Designing an antibody Fv against a DUF6922 domain-containing protein

The site on this DUF6922 domain-containing protein from Bacteroidota mixes two kinds of chemistry. Tryptophan, tyrosine and leucine side chains lie among charged and polar groups, spread over loops and helices. A binder has to cover the nonpolar surfaces while offering partners to the polar groups that it takes away from water.

Target sequence: MNTSLALRIEKALGLEEGTLMILQVYHEIREEKRKLSRKIKPDLSKLRPALFWDTSFENIDWVKHKLYVIDRVMQRGNEEEKKLINDFYELQEVSELNSIQ

Starting antibody: VH: DVQLQESGPSLVKPSQTLSLTCSVTGDSITRSGWSWIRKFPGNRLEYMGYVNSSGSIYYNPSLKSRISITRDTSKNQYYLDLNSVTTEDTATYYCANLLDNYWGQGTLVTVSA VL: DIVLTQSPATLSVTPGNSVSLSCRASQSVGRSLHWYQQKSHESPRLLIKYASTLESGIPSRFRGRGRGTRFRLSINSVETEDFGMYFCQQRSDSPPTFGGGTKLEIK

Predicted complex (target, then binder):
Amino acid sequence: MNTSLALRIEKALGLEEGTLMILQVYHEIREEKRKLSRKIKPDLSKLRPALFWDTSFENIDWVKHKLYVIDRVMQRGNEEEKKLINDFYELQEVSELNSIQ
Amino acid sequence: DVQLQESGPSLVKPSQTLSLTCSVTGDSITRSGWSWIRKFPGNRLEYMGYVNSSGSIYYNPSLKSRISITRDTSKNQYYLDLNSVTTEDTATYYCANLLDNYWGQGTLVTVSA
Amino acid sequence: DIVLTQSPATLSVTPGNSVSLSCRASQSVGRSLHWYQQKSHESPRLLIKYASTLESGIPSRFRGRGRGTRFRLSINSVETEDFGMYFCQQRSDSPPTFGGGTKLEIK
């Protein structure tokens, strides 16, 4: 949506100048935040890649594959790895609740 | 959508090499691990091996001396070679991504003189 | 290798009744036990992952339970489309292995 079109629509609808452009910016911010959340990862240096022998460690989607990660780490992880993964997914749950606001 | 498709000959002679291709569309094979699985006529399923995103390979020990799994990332394909086949290698062969639950439709390969 | 033993080998049921299928592992697989359905000339269809989690798109009449070495797949009110082979699979240990299957057939 370009500025000229937004101003004409705002004028025709009796909206304050800039209302539509501001809404578009907030929409774009929400879209970027959604893309960034897909890159959320635990500290990979604290996880042994050998835990994930049946897939690509570097390419695990830590949100989509949560069940796989939890199953593998709780079954075969050491105490540090278990704590890391528990803390990671607890923090993710808090973050998701805050984003709903 | 991710799709997997097996291709290769449906008939192979004993002692020859069975060679299959899995063509992957909708995602890059460098982003996950990709497996070969076969089903024998008696409905027994056997996991054969995989290649992961880094190119690391796993082979089922029962097949280790005969199996080779490779990939071509530029074609987005991965391959199965099974050497020195016998009639006991007659099966339907599947390519799959088990973590993301993608399966090819399967290809029947018959080993016969 | 971890051996998965499925029972019964064949299960005959009248549509509308409920059934339960068993899978027993030779050693603990934790929760890394998955259930597949396979009909003639089709690829395996994942039903239940990680013992009890229903795969997206699978009807809620399918339910999995178990941990360790003993697992069950339940189908409430069997429908005609449910007939076919059912396999359990473990991915806890290398190599991944499958059970021998249970054939679900019309009584």

All structures and outcomes here are computational predictions, with no experimental check. The prefixes H: and L: mark the binder's heavy and light chains, and unprefixed residues belong to the target. Numbering is sequential along each chain and follows no antibody scheme. Each variant is built on and compared with the reference, the best design so far, which at first is the starting antibody.

If H:L99D and L:T53I were made, binding would be expected to suffer. In the reference, H:Leu99 in CDR-H3 rests against His65 and Tyr68, and L:Thr53 in CDR-L2 against Leu67. The variant has no reliable bound arrangement. Burying a carboxylate in place of leucine may be costly, but the two changes cannot be separated.

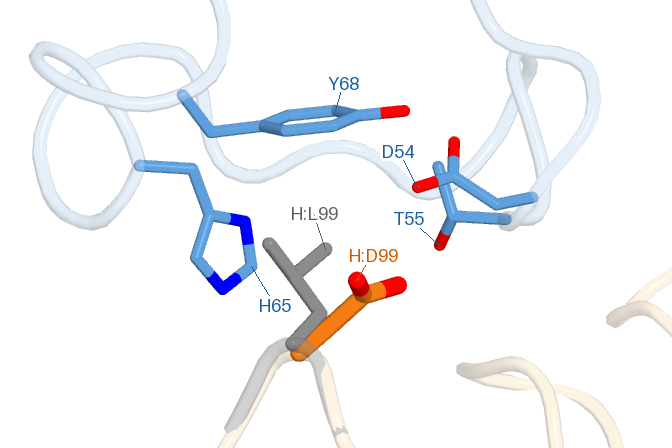
H:L99D near Asp54, Thr55, His65 and Tyr68, with the variant overlaid on the reference pose, the old side chain gray, the new one orange and target residues blue. Only one of the repeated predictions is pictured each time, with dashes for its possible hydrogen bonds; the text goes by what most predictions agree on, which may be fewer bonds.

As a result of L:Y50N, predicted affinity falls. The ring of L:Tyr50 in CDR-L2 lies across Leu67, Tyr68 and Asp71 on a target helix, and without it the binder cannot be placed with confidence. Asparagine is probably too small and polar to cover that surface.

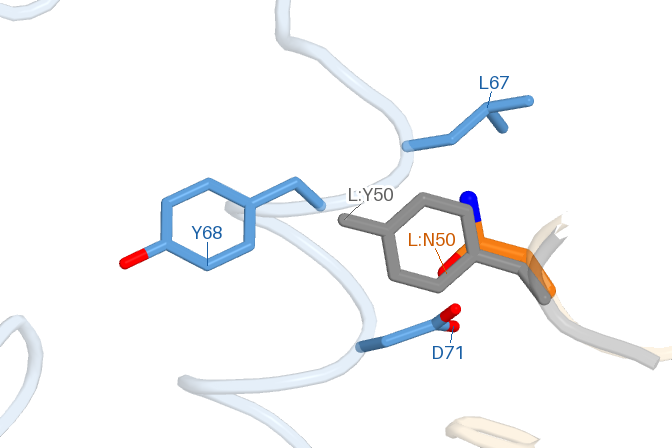
L:Y50N beside Leu67, Tyr68 and Asp71.

As far as predicted binding goes, the pair L:D93N and L:S94T is about neutral. In CDR-L3, the salt bridge from L:Asp93 to Arg76 becomes a hydrogen bond, while threonine leans on Trp53 as serine does. An uncharged partner appears adequate for Arg76, at least in this pairing. Neither change is kept.

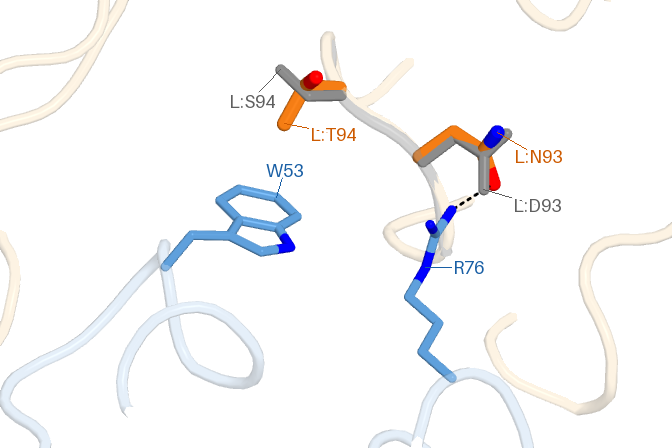
L:D93N and L:S94T with Trp53 and Arg76, the reference binder overlaid on the variant's pose.

If H:N52L were made, binding would be expected to improve. H:Asn52 in CDR-H2 only grazes Thr55 and Ser56, whereas leucine settles against Thr55. A nonpolar side chain plausibly suits the threonine's methyl group better than an amide that has found no hydrogen bond there. This variant becomes the reference.

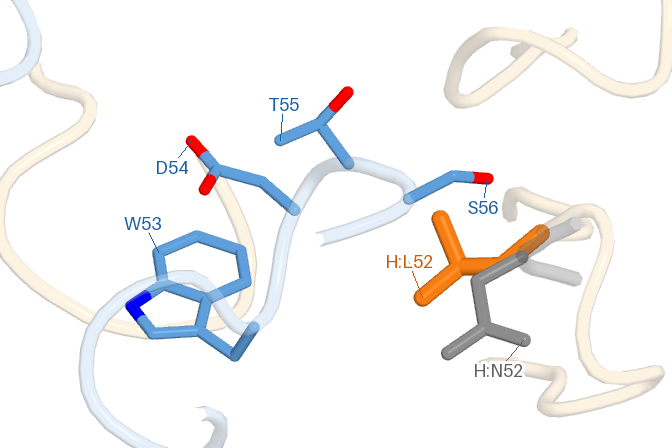
H:N52L beside the target loop from Trp53 to Ser56.

As a result of H:L99N and L:V29A, much predicted affinity is lost. H:Leu99 now contacts Thr55 as well as His65 and Tyr68, while L:Val29 in CDR-L1 hardly reaches Gln75. The variant yields no dependable complex. Losing the leucine's packing is a likely cause, though the valine may also support its own loop.

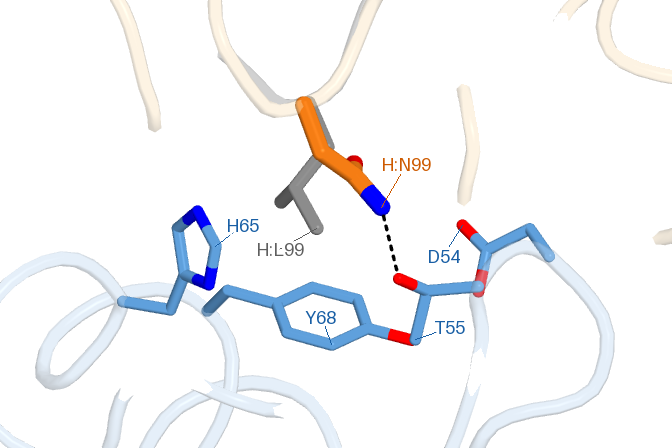
H:L99N among Asp54, Thr55, His65 and Tyr68.

For modelled binding, H:S53Q is detrimental. Serine and glutamine at this CDR-H2 position both hydrogen-bond to Ser56, so the contacts do not explain the difference. A longer, more flexible side chain may simply cost more to hold still for the same bond.

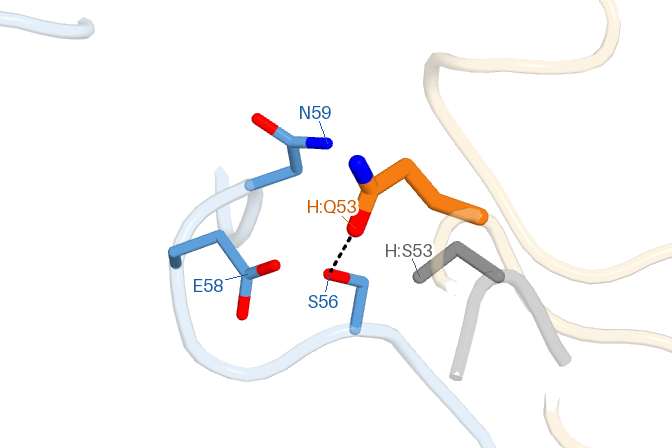
H:S53Q near Ser56, Glu58 and Asn59.

If H:Y50V were made, predicted binding would be compromised. H:Tyr50 in CDR-H2 sits against Trp53, but valine only brushes Trp53 and Asp54. A backbone hydrogen bond appears between L:Arg31 and Asp71 without making up the difference. The broad indole of tryptophan seems to need a neighbour with more reach and surface than valine offers.

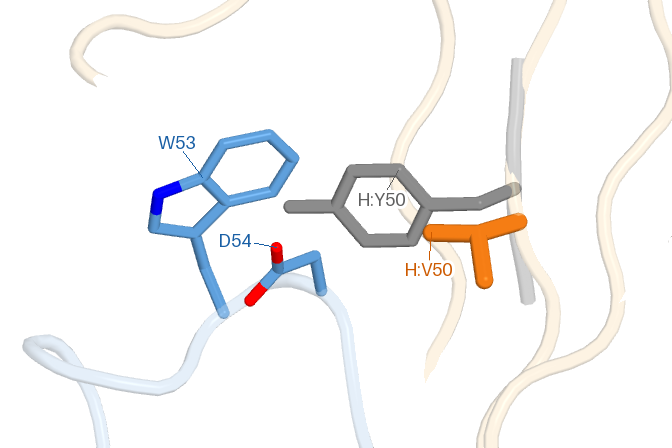
H:Y50V with Trp53 and Asp54, the reference binder overlaid on the variant's pose.

As a result of L:S94G, computed affinity drops sharply. L:Ser94 in CDR-L3 touches Trp53, and with glycine the binder's position becomes uncertain. Glycine both removes the side chain and frees the backbone, so a looser loop could matter as much as the missing contact.

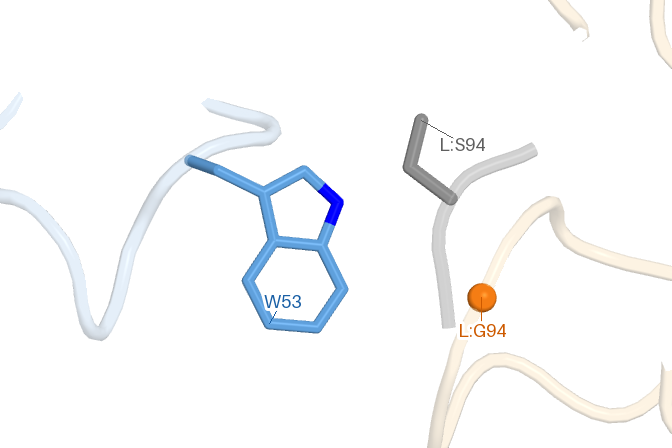
L:S94G next to Trp53.

As far as predicted binding goes, combining L:S32N and L:S94D is strongly detrimental. L:Ser32 in CDR-L1 lies at the edge of Asp71 and L:Ser94 meets Trp53, but no trustworthy pose emerges for the variant. Crowding near Asp71 or a negative charge beside the indole could each be responsible.

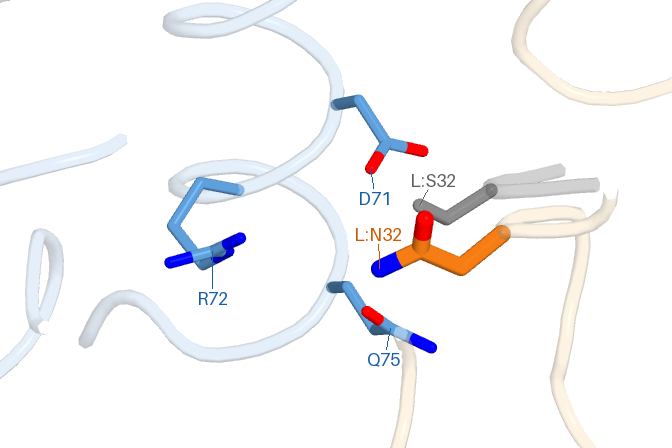
L:S32N near Asp71, Arg72 and Gln75, with the variant overlaid on the reference pose.

If H:R31F and H:L52M were made, binding would be expected to weaken. H:Arg31 in CDR-H1 sits close to another positive charge, Arg38. Phenylalanine removes that pairing but only skims Ser56 and Asn59, and the backbone hydrogen bond from H:Thr30 to Asn59 disappears. Methionine keeps the contact with Thr55. The lost bond or methionine's flexibility may outweigh any relief from repulsion.

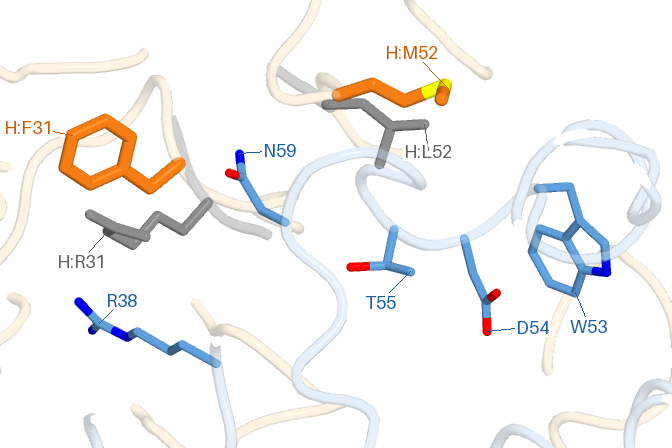
H:L52M and H:R31F with Arg38, Trp53, Asp54, Thr55 and Asn59.

As a result of H:S32F, predicted affinity declines. H:Ser32 in CDR-H1 hydrogen-bonds to Thr55, while phenylalanine finds no lasting contact. The H:Thr30 bond to Asn59 also goes, although H:Ser53 gains a bond to Asn59 and the L:Arg31 backbone gains one to Asp71. A small hydroxyl group seems to suit this spot better than a bulky ring.

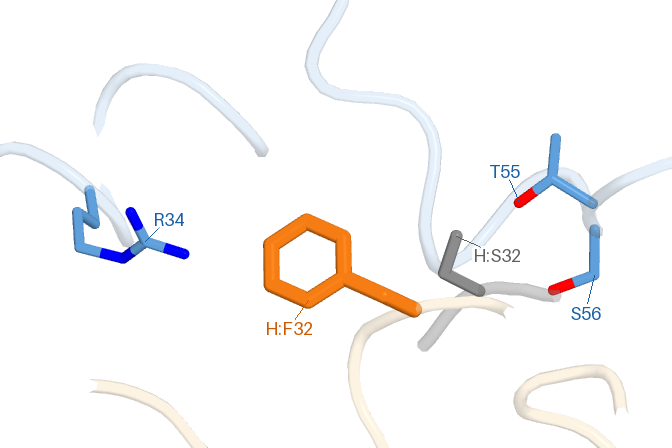
H:S32F near Arg34, Thr55 and Ser56.

Where modelled binding is concerned, H:Y50D is highly detrimental. The ring that meets Trp53 is gone, and the complex can no longer be predicted reliably. Aspartate is short, like valine, and also costly to strip of water, which may explain its larger penalty.

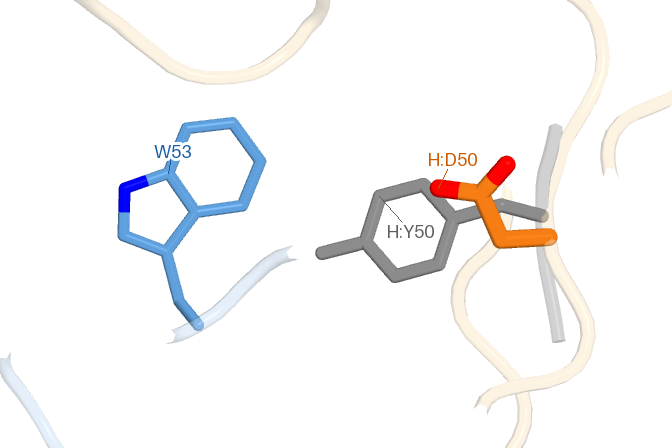
H:Y50D beside Trp53, with the variant overlaid on the reference pose.

If H:S53T and L:Y50R were made, predicted binding would be severely compromised. The original residues supply the hydrogen bond to Ser56 and the cover over Leu67, Tyr68 and Asp71, and the variant has no convincing placement. Taken with L:Y50N, this suggests that the helix prefers an aromatic partner, though the threonine may share the blame.

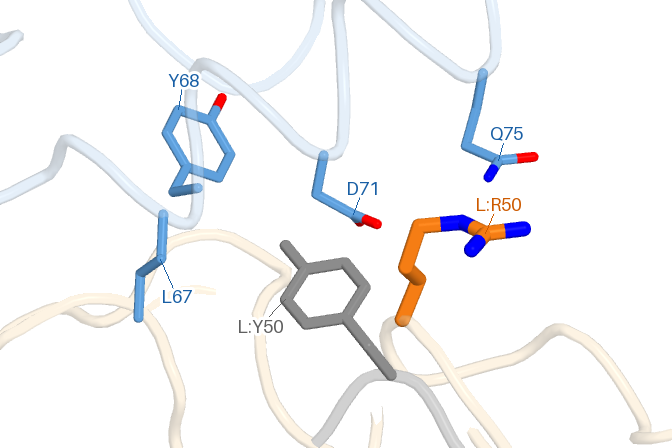
L:Y50R with Leu67, Tyr68, Asp71 and Gln75.

As a result of H:G26K and H:L52E, computed affinity is reduced. Neither glycine nor lysine at the CDR-H1 position makes steady contact with the target. Glutamate lies against Thr55 and Ser56, and H:Ser53 adds a bond to Asn59, so contacts alone do not account for the loss. A carboxylate close to Asp54 is one possible cause.

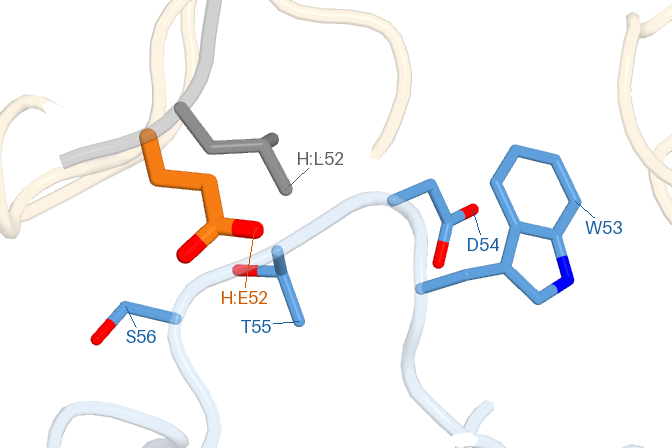
H:L52E beside Trp53, Asp54, Thr55 and Ser56.

As far as predicted binding goes, the pair H:R31N and L:S94N is beneficial. H:Asn31 lightly touches Thr55, Ser56 and Asn59, and no longer sets a positive charge near Arg38. L:Asn94 makes less contact with Trp53 than serine does, and L:Pro96 loses its own. Relief of repulsion is therefore a plausible source of the gain, although neither change is tested alone. Both enter the reference.

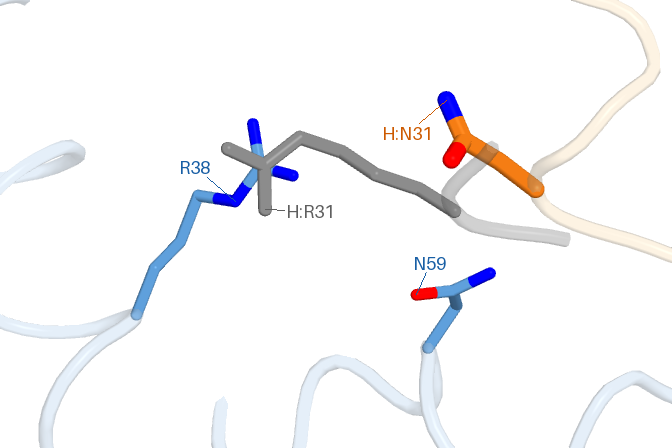
H:R31N near Arg38 and Asn59.

If L:R31S and L:R91Y were made, binding would be expected to weaken greatly. Arginine and serine at the CDR-L1 position both make only marginal contact with Asp71. In CDR-L3, the backbone hydrogen bond from L:Arg91 to Arg72 gives way to a tyrosine resting on Asp54, while elsewhere H:Ser53 gains a bond to Asn59. The ring may shift the loop away from Arg72, but its effect is not isolated.

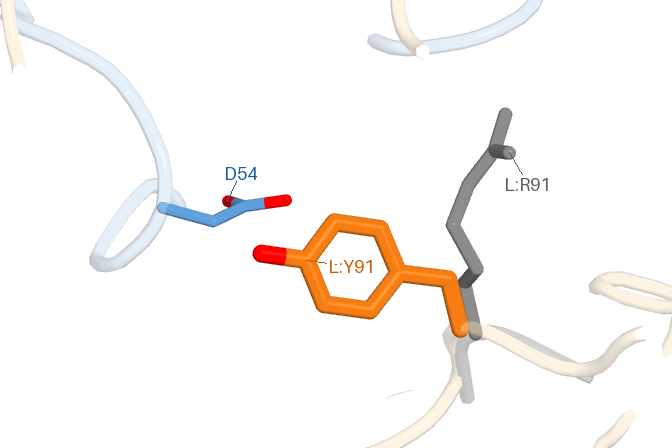
L:R91Y next to Asp54.

As a result of H:I57T and L:G30S, predicted affinity rises. Neither isoleucine nor threonine at the CDR-H2 position holds a contact with the target. In CDR-L1, serine rests against Gln75, where glycine has no stable contact. That added surface or a stiffer loop may help, and an indirect contribution from the threonine remains possible. Both changes are kept.

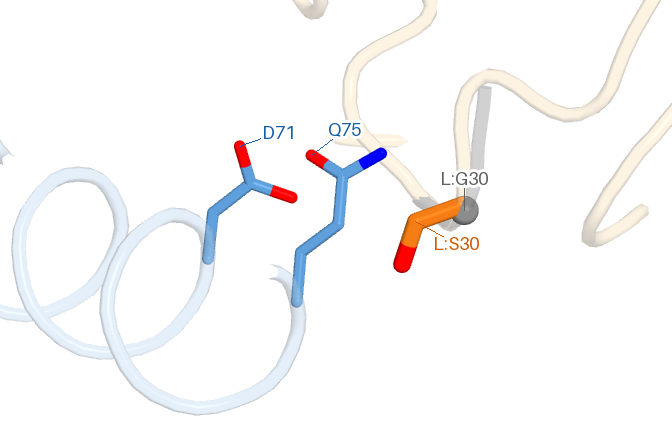
L:G30S near Asp71 and Gln75.

This last variant is the best design overall, carrying H:R31N, H:N52L, H:I57T, L:G30S and L:S94N. It is predicted to bind far better than the starting antibody, with moderate confidence in the modelled interface.

Final sequence: VH: DVQLQESGPSLVKPSQTLSLTCSVTGDSITNSGWSWIRKFPGNRLEYMGYVLSSGSTYYNPSLKSRISITRDTSKNQYYLDLNSVTTEDTATYYCANLLDNYWGQGTLVTVSA VL: DIVLTQSPATLSVTPGNSVSLSCRASQSVSRSLHWYQQKSHESPRLLIKYASTLESGIPSRFRGRGRGTRFRLSINSVETEDFGMYFCQQRSDNPPTFGGGTKLEIK

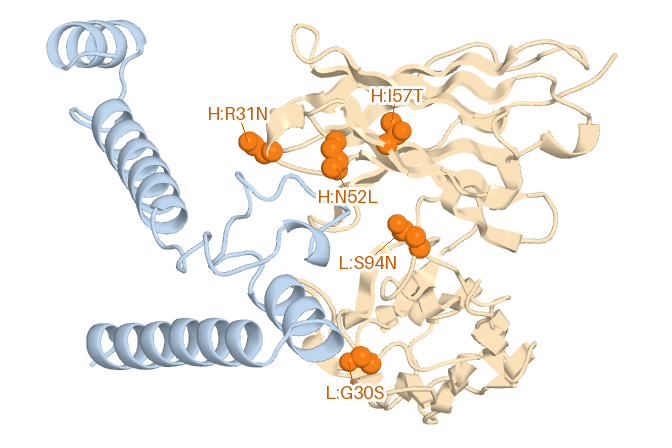
The whole final complex, with the target pale blue, the binder pale orange and side chains that differ from the start as orange spheres.

The predictions favor a binder that meets this target with aromatic and nonpolar side chains at a few key positions. H:Tyr50 covers Trp53 and hydrogen-bonds to its backbone, and L:Tyr50 spans Leu67, Tyr68 and Asp71, with L:Lys49 and L:Thr53 also against Leu67. H:Leu52 rests on Asp54 and Thr55 and is the only gain traced to a single change. H:Leu99 bridges Thr55, His65 and Tyr68, though the case for leucine there comes from paired changes.

Around these, the favored design places polar groups. H:Ser53 bonds to Ser56, L:Ser32 to Asp71 and L:Ser92 to Gln75, which L:Ser30 also touches. H:Asp100 pairs with Lys64 and L:Asp93 with Arg76, where an amide may also serve. Backbone bonds from H:Thr30 to Asn59, L:Arg91 to Arg72 and L:Ser92 to Arg76 argue for preserving those loop shapes.

The predictions disfavor trading either key tyrosine for a short side chain, putting long or bulky residues in place of H:Ser32 or H:Ser53, and using glycine at L:94. Less certainly, because the evidence comes from pairs, they also disfavor polar or acidic replacements for the two leucines, tyrosine at L:91 and a positive charge facing Arg38.